A nanobody against a CULT domain-containing protein, one substitution at a time

The target is a CULT domain-containing protein from Gammaproteobacteria, and the binder is a nanobody; residues are numbered sequentially along each chain.

Target sequence: MDYLDKKPPSPPPDTVERWLPDLADPLTDTQAGPEVIDGEPQVRCRACLNQLTSSSELIPVEGVCQHFFTNPEGIGFDLQTYLRVPGVELGGSPTEYFSWFPGFAWQHAFCRRCHGQMGWYFSCDGEAGFFGLITDRLLLD

Starting nanobody, the first parent: QVQLQESGGGLVQAGGSLRLSCAASGSPVRKYVTTWYRQAPGKQREWVATMFSGGKLTYASSVEGRFTLSRDNAKNTVYLQMNSLKPEDTAVYYCNLSDAWDSYWGQGTQVTVSS

Computed backbone of the complex, before any changes:
Amino acid sequence: MDYLDKKPPSPPPDTVERWLPDLADPLTDTQAGPEVIDGEPQVRCRACLNQLTSSSELIPVEGVCQHFFTNPEGIGFDLQTYLRVPGVELGGSPTEYFSWFPGFAWQHAFCRRCHGQMGWYFSCDGEAGFFGLITDRLLLD
Amino acid sequence: QVQLQESGGGLVQAGGSLRLSCAASGSPVRKYVTTWYRQAPGKQREWVATMFSGGKLTYASSVEGRFTLSRDNAKNTVYLQMNSLKPEDTAVYYCNLSDAWDSYWGQGTQVTVSS
Repeated sequence: MDYLDKKPPSPPPDTVERWLPDLADPLTDTQAGPEVIDGEPQVRCRACLNQLTSSSELIPVEGVCQHFFTNPEGIGFDLQTYLRVPGVELGGSPTEYFSWFPGFAWQHAFCRRCHGQMGWYFSCDGEAGFFGLITDRLLLD
Repeated sequence: QVQLQESGGGLVQAGGSLRLSCAASGSPVRKYVTTWYRQAPGKQREWVATMFSGGKLTYASSVEGRFTLSRDNAKNTVYLQMNSLKPEDTAVYYCNLSDAWDSYWGQGTQVTVSS
């Protein structure tokens, strides 16, 4: 009920917050971790083919990875939820104003290459959260 | 630099319990989304459970009701309590800490559930 009735509000100011990790290079590998699964499908910006993330980053939120929401103007969004999306940059300060996910503030997420909106980043108390990417703006392998 | 140390795996009989630990250093664990995955030989890695930074918990249907996530901020550690274990739970279990940009993995801990 609550998530289906909520819609993203008007965009916040177009200002990147400095409290976000300023060292986040989404393509930098870590030194330790499990073996990367070769052949994982890539998730790319449909408009410019920039690599955004991989299918291994899909994560259930509220029990599902796929969500449908409608904004106040009646525009529907089919979202896939991802844990990490290195290929985007965040816009503005987090705001809870009409968030689709109760308790999570949101920021717009834009492709780092072409700057098209790919979705939103949902976070809690300035801490890490998850991305909702607009499925029809993605090219899935 | 965040580093993770997983522990608590081992051999256990079906119906038994294990508690996995994921201890983090270099940054507070509560700043990250914590996810447990598991991978059995010859299978794709499977999502098990997630604790979002706000404390919201979600579980795979195959483990819901049997596995419980918790966090001890003072010890900078996230736990996966695994009860009523089945042979199908046999796998290497991996802890992942992620924010929007970076992902940190443990080396994995083996859980083997015998019949």

Every structure and every binding effect described here is computed, and none of it should be taken as a laboratory result.

The first mutant carries F52L, in CDR2, and ranks below the parent in the prediction, so the parent stays. F52 lies against the target's V61, F104 and F130, whereas L52 only grazes I59, and the binder's W47 loses its own contact with I59. Leucine is greasy too, but it is smaller and lacks the aromatic ring, which probably leaves this apolar patch poorly filled.

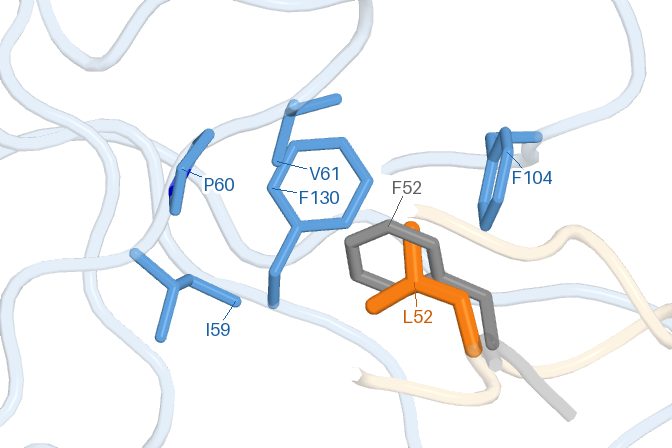
Close-up of F52L, with the old side chain gray, the new one orange and the target's residues blue, including V61, F104 and F130. In every panel, a dashed line is a polar contact in that particular model; some don't hold up in repeat predictions, and the text doesn't count them.

Next comes S103D/Y104R, in CDR3, which scores far below the parent and is dropped. S103 rests on the target's R84, while Y104 has no steady contact. The model cannot place either new side chain reliably. An acid near R84 makes sense on charge, so the contacts do not explain the drop, and the pair does not show which substitution is responsible.

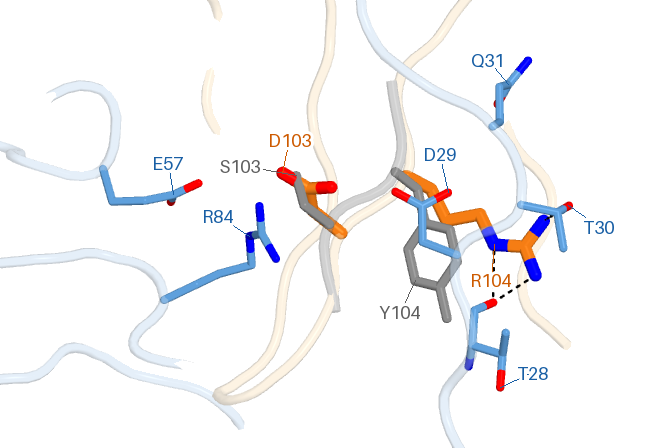
Close-up of S103D/Y104R with target residues including D29, E57 and R84.

S53D, in CDR2, is strongly disfavored by the calculation, and the parent is kept. S53 touches the target's E127 and hydrogen-bonds to the backbone of A128; D53 has no dependable position. The likely problem is charge, since the substitution brings an acid towards the acidic E127.

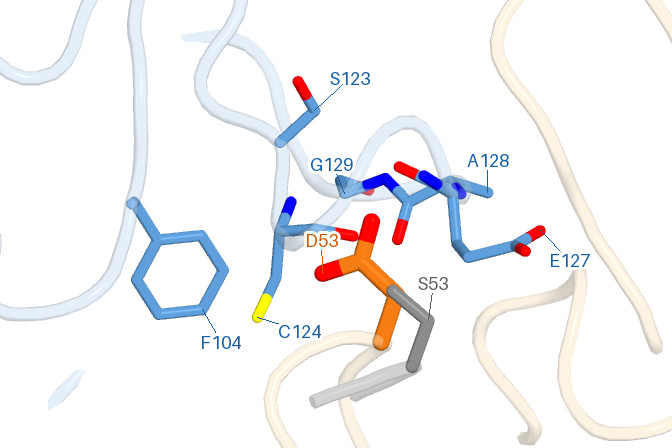
Close-up of S53D, laid onto the earlier design's pose, with target residues including C124, E127 and A128.

F52Y/S103T falls far behind the parent in the prediction and goes no further. T103 still rests on the target's R84. Y52 keeps F104 and F130, adds G129 and a hydrogen bond to the backbone of P60, but loses V61. The tyrosine's polar hydroxyl may sit badly in an apolar patch, though two substitutions changed together and neither can be blamed alone.

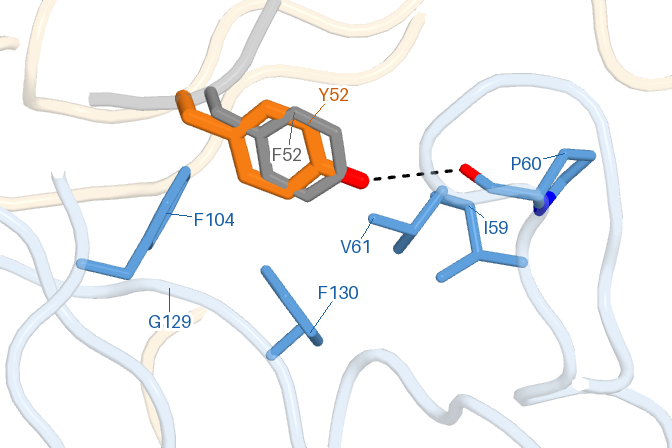
Close-up of F52Y with target residues including P60, V61, F104 and F130.

S98R, in CDR3, is predicted to be severely damaging, so the parent remains. S98 is a small residue resting on the target's L83, and the model finds no trustworthy placement for R98. A long, charged side chain probably suits this spot poorly, being bulky against a leucine and of the same charge as nearby R84.

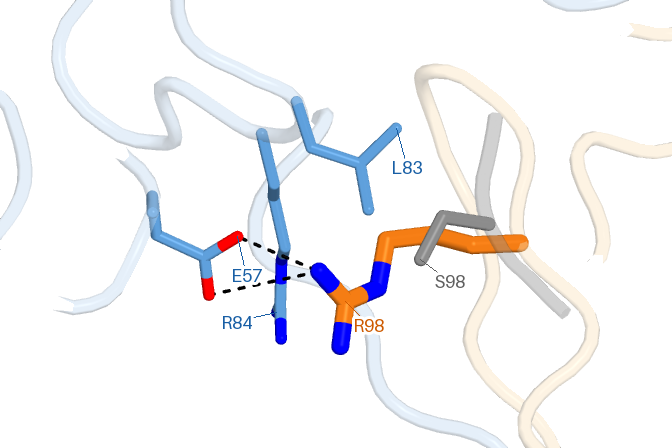
Close-up of S98R with the target's E57, L83 and R84.

S53P/D99T, joining CDR2 and CDR3, comes out ahead in the prediction and becomes the new parent. P53 gives up the serine's hydrogen bond to A128 but lies against the target's C124, E127 and A128. T99 grazes the same residues as D99 did, and F52 trades V61 for G129. Proline's apolar surface may suit C124 and A128, although the pair does not separate the two effects.

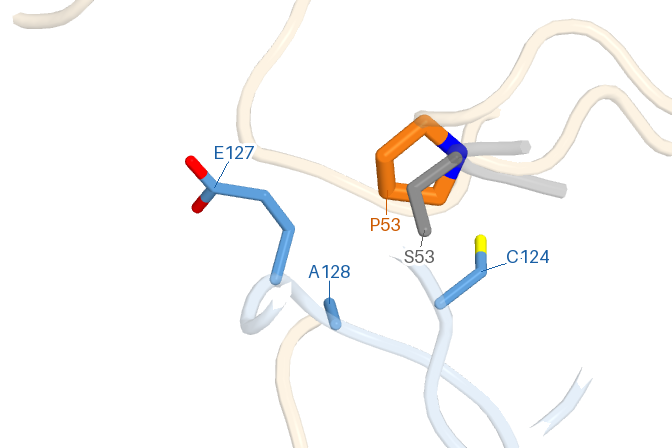
Close-up of S53P with the target's C124, E127 and A128.

N96S/A100F, both in CDR3, ranks far lower than the parent and is set aside. N96 only skims the target's L83. A100 pairs backbone to backbone with V85 and nestles against Y121 and F131. Neither replacement is confidently placed. A phenylalanine may be too large at 100 with W101 beside it, but N96S could also contribute.

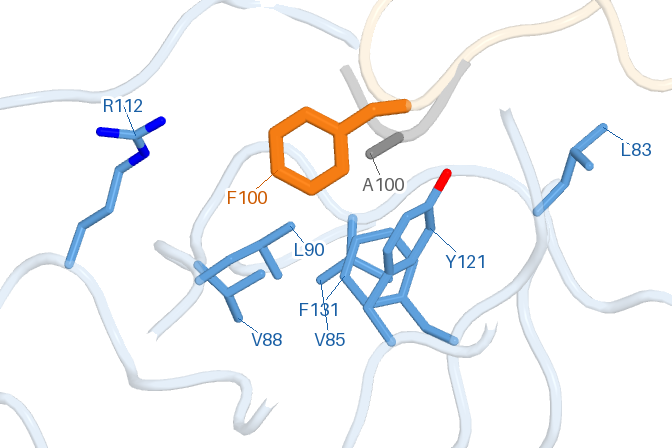
Close-up of A100F with target residues including V85, L90, Y121 and F131.

K31S/G54N/S103D, with one substitution in each CDR, is favored by the calculation and replaces the parent. K31 leaves the target's E127, and S31 merely brushes A128. N54 hydrogen-bonds to the backbone of G103 and touches C124, while D103 forms a salt bridge with R84. The pose shifts: Y37 and T58 gain hydrogen bonds, to R84 and to the backbone of P60, but S98 loses L83. The opposite charges at 103 and R84 offer a plausible benefit, though the three substitutions cannot be ranked.

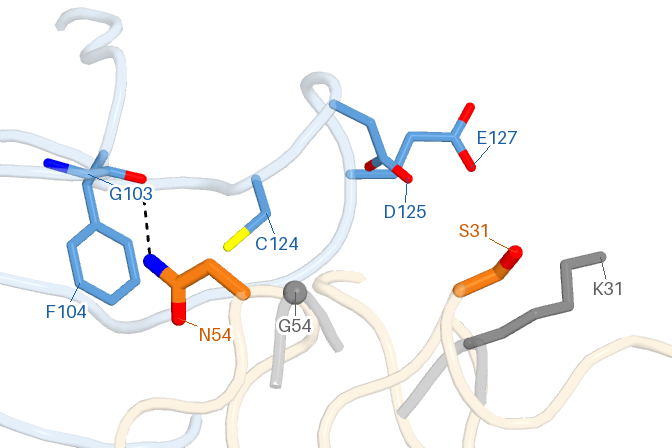
Close-up of G54N and K31S with target residues including G103, C124 and E127.

T99I, in CDR3, scores level with the parent, which is retained. T99 lies against the target's A128, and I99 leans on E127 instead. W101 gains P86 and F131, while A100 loses its backbone hydrogen bond and its contact with Y121. These gains and losses may simply cancel.

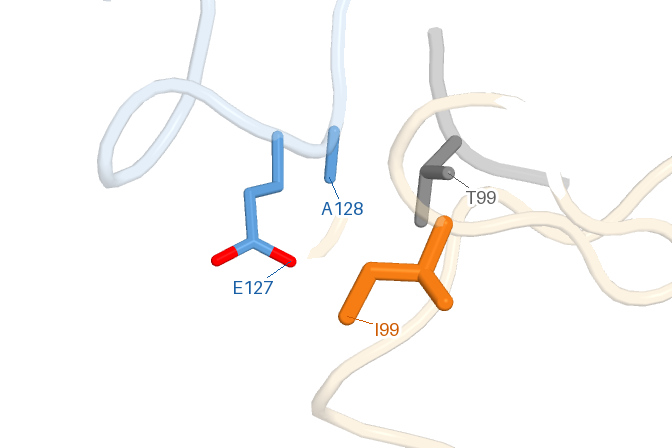
Close-up of T99I with the target's E127 and A128.

N54L/T99D ranks far below the parent in the prediction and is discarded. N54 holds the backbone of the target's G103 and touches C124, and T99 lies on A128; neither new side chain has a reliable position. Leucine cannot make the asparagine's side-chain hydrogen bond, which may be part of the cost, but T99D changed alongside it.

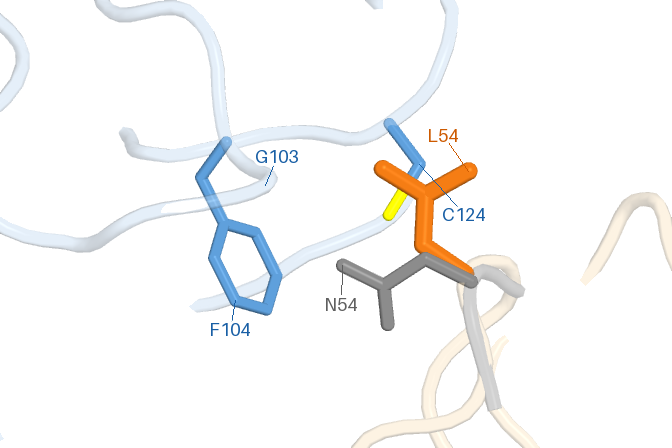
Close-up of N54L, laid onto the earlier design's pose, with the target's G103, F104 and C124.

T58I/A100F/W101Y is predicted to be tolerated, neither better nor worse overall, and the parent stands. I58 swaps a hydrogen bond to the backbone of the target's P60 for contact with I59 and P60. F100 spreads over V88, L90, Y121 and F131, while Y101 leaves L90 for E127. The new apolar contact at 100 may offset what is lost elsewhere, but the shifted pose and three joint substitutions hide the individual effects.

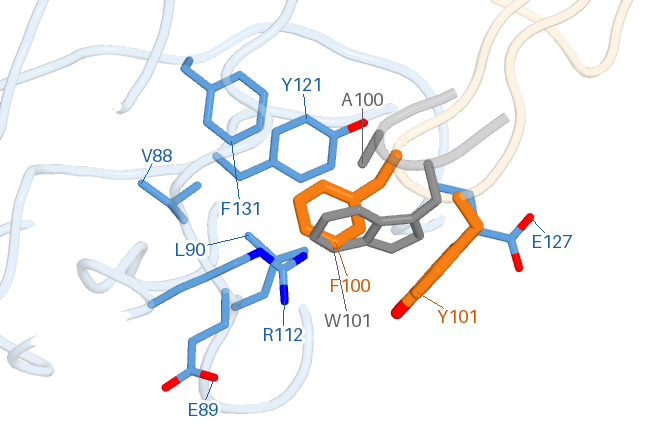
Close-up of A100F/W101Y with target residues including V88, L90, Y121 and F131.

K56R/N96G comes out behind in the prediction, and the parent is unchanged. On paper R56 improves on K56: it forms a salt bridge with the target's E62, hydrogen-bonds to the backbone of P102 and lies against F104. G96 loses the asparagine's slight contact with R84, and in a shifted pose Y37 loses its hydrogen bond to R84. The contacts do not clearly explain the lower rank.

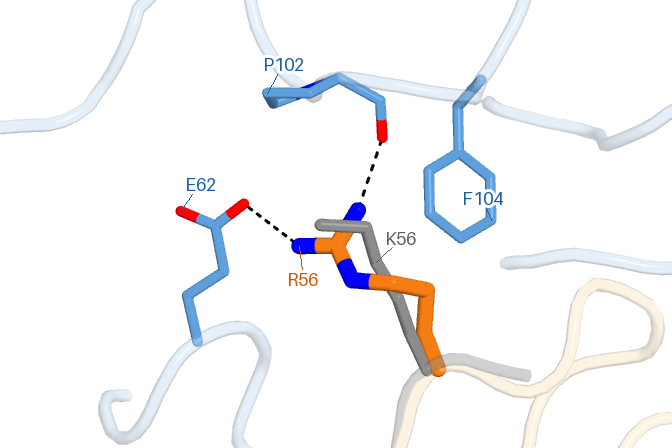
Close-up of K56R with the target's E62, P102 and F104.

P53S, in CDR2, is heavily disfavored by the calculation, so the parent keeps its proline. P53 rests firmly on the target's C124 and A128; S53 only skims them, although F52 picks up I59. Tested alone, this substitution suggests that an apolar side chain matters at 53 in this parent, serine being smaller and more polar.

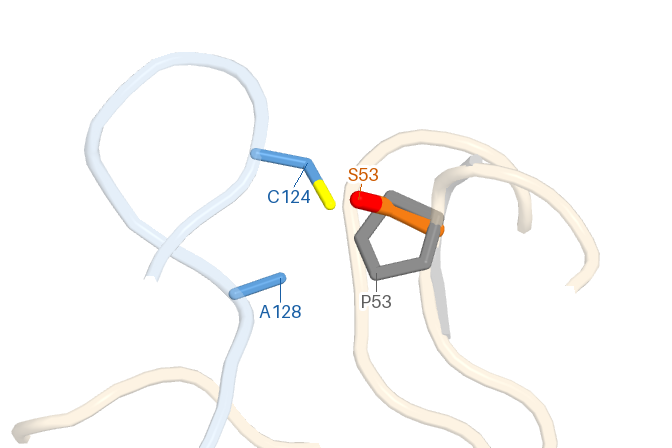
Close-up of P53S with the target's C124 and A128.

F52Y/T99A scores far below the parent and is not adopted. Y52 keeps the target's F104 and F130 but loses G129, and A99 has only faint contacts. As the pose moves, S31 gains hydrogen bonds to E127 and A128, while Y37, N54 and T58 all lose theirs. The added hydroxyl at 52 may again be unwelcome among apolar residues, but T99A clouds the reading.

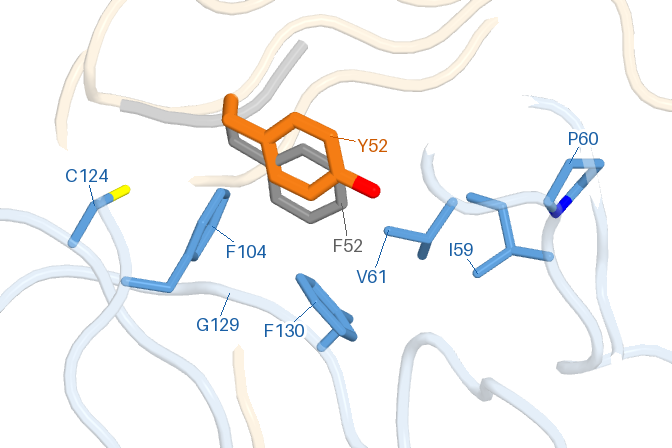
Close-up of F52Y with target residues including V61, F104, G129 and F130.

T58I, in CDR2 and this time alone, ranks lower than the parent in the prediction and is rejected. T58 hydrogen-bonds to the backbone of the target's P60, whereas I58 can only rest on I59. N54 also loses its bond to G103, despite new polar contacts from Y37 and K56. Losing polarity at 58 is a likely cause.

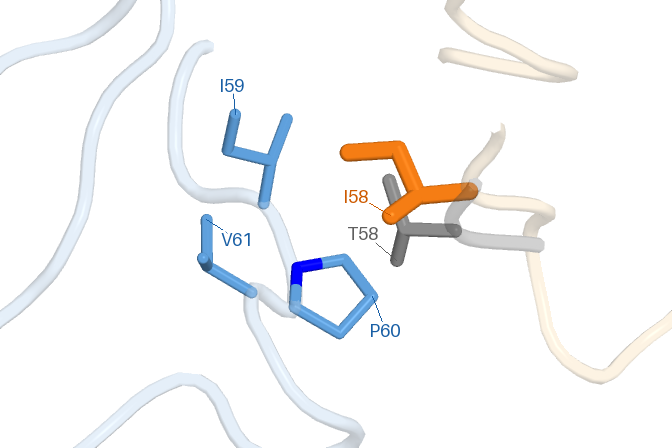
Close-up of T58I with the target's I59, P60 and V61.

T58D, at the same position, is predicted to be advantageous and becomes the parent. D58 touches the target's V61 and hydrogen-bonds to the backbone of E62 and G63. The pose shifts, with S31 now bonded to E127 and A128, while Y37 loses R84 and W47 loses I59. A polar side chain that can engage exposed backbone seems to suit this loop, even with the acidic E62 nearby.

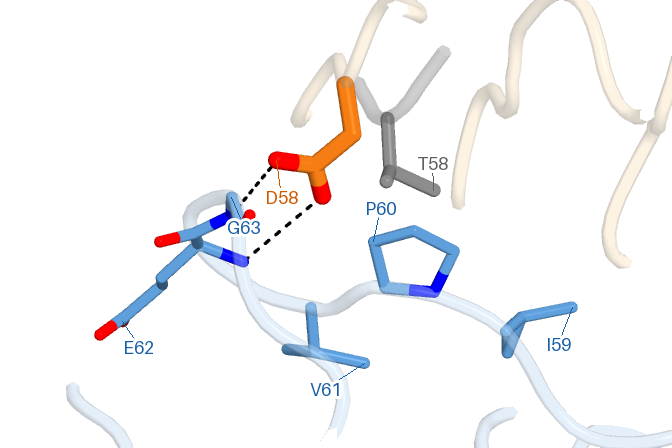
Close-up of T58D with target residues including V61, E62 and G63.

D103Q, in CDR3, is calculated to be neutral, so the parent is left as it is. D103 forms a salt bridge with the target's R84 but sits near the like-charged E57. Q103 still lies against R84 and hydrogen-bonds to D29. Removing the charge may sacrifice the attraction and the repulsion together, leaving little net change.

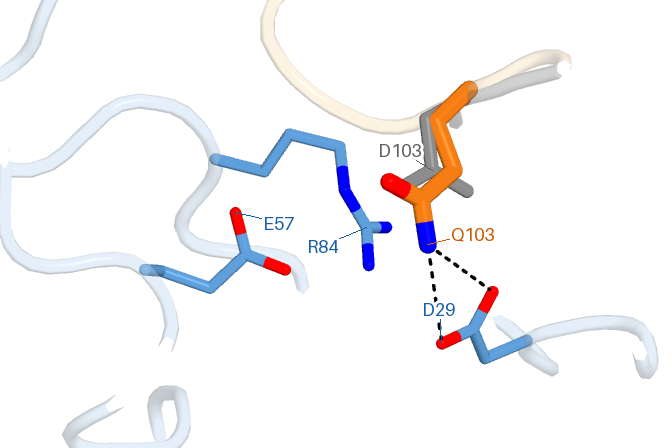
Close-up of D103Q with the target's D29, E57 and R84.

The best design overall is therefore the T58D mutant, which carries K31S/S53P/G54N/T58D/D99T/S103D relative to the start and is predicted to rank far above it.

Final nanobody: QVQLQESGGGLVQAGGSLRLSCAASGSPVRSYVTTWYRQAPGKQREWVATMFPNGKLDYASSVEGRFTLSRDNAKNTVYLQMNSLKPEDTAVYYCNLSTAWDDYWGQGTQVTVSS

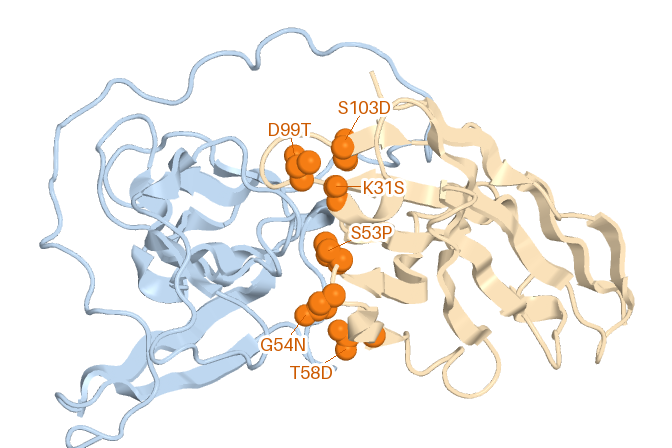
The whole final complex, with the target pale blue, the binder pale orange and the side chains that differ from the start shown as orange spheres.

Taken together, the predictions favor a binder that matches apolar patches with apolar side chains and meets the loops with well-placed polar ones. Position 52 wants phenylalanine against the target's F104, G129 and F130: leucine alone ranks lower, and tyrosine fails in both pairs that include it. Position 53 favors proline over C124 and A128; an acid there, close to E127, is best avoided. Position 58 wants a polar side chain that reaches the backbone of E62 and G63, and isoleucine alone is a poor substitute.

In CDR3, 98 should stay small beside L83. A100 and W101 cover Y121, F131, V88 and L90; enlarging 100 is risky, though it is tolerated when W101Y and T58I come with it. At 103, aspartate pairs with R84, but glutamine does equally well, so the charge is not essential. Position 99 is forgiving of threonine or isoleucine. Asparagine at 54, which bonds to the backbone of G103, looks useful, but it was never tested alone. Around this core, V33 lies on L83 and A128, K56 pairs with E62, and R45 pairs with E40; the first and last were never varied, so their importance is inferred from contacts only.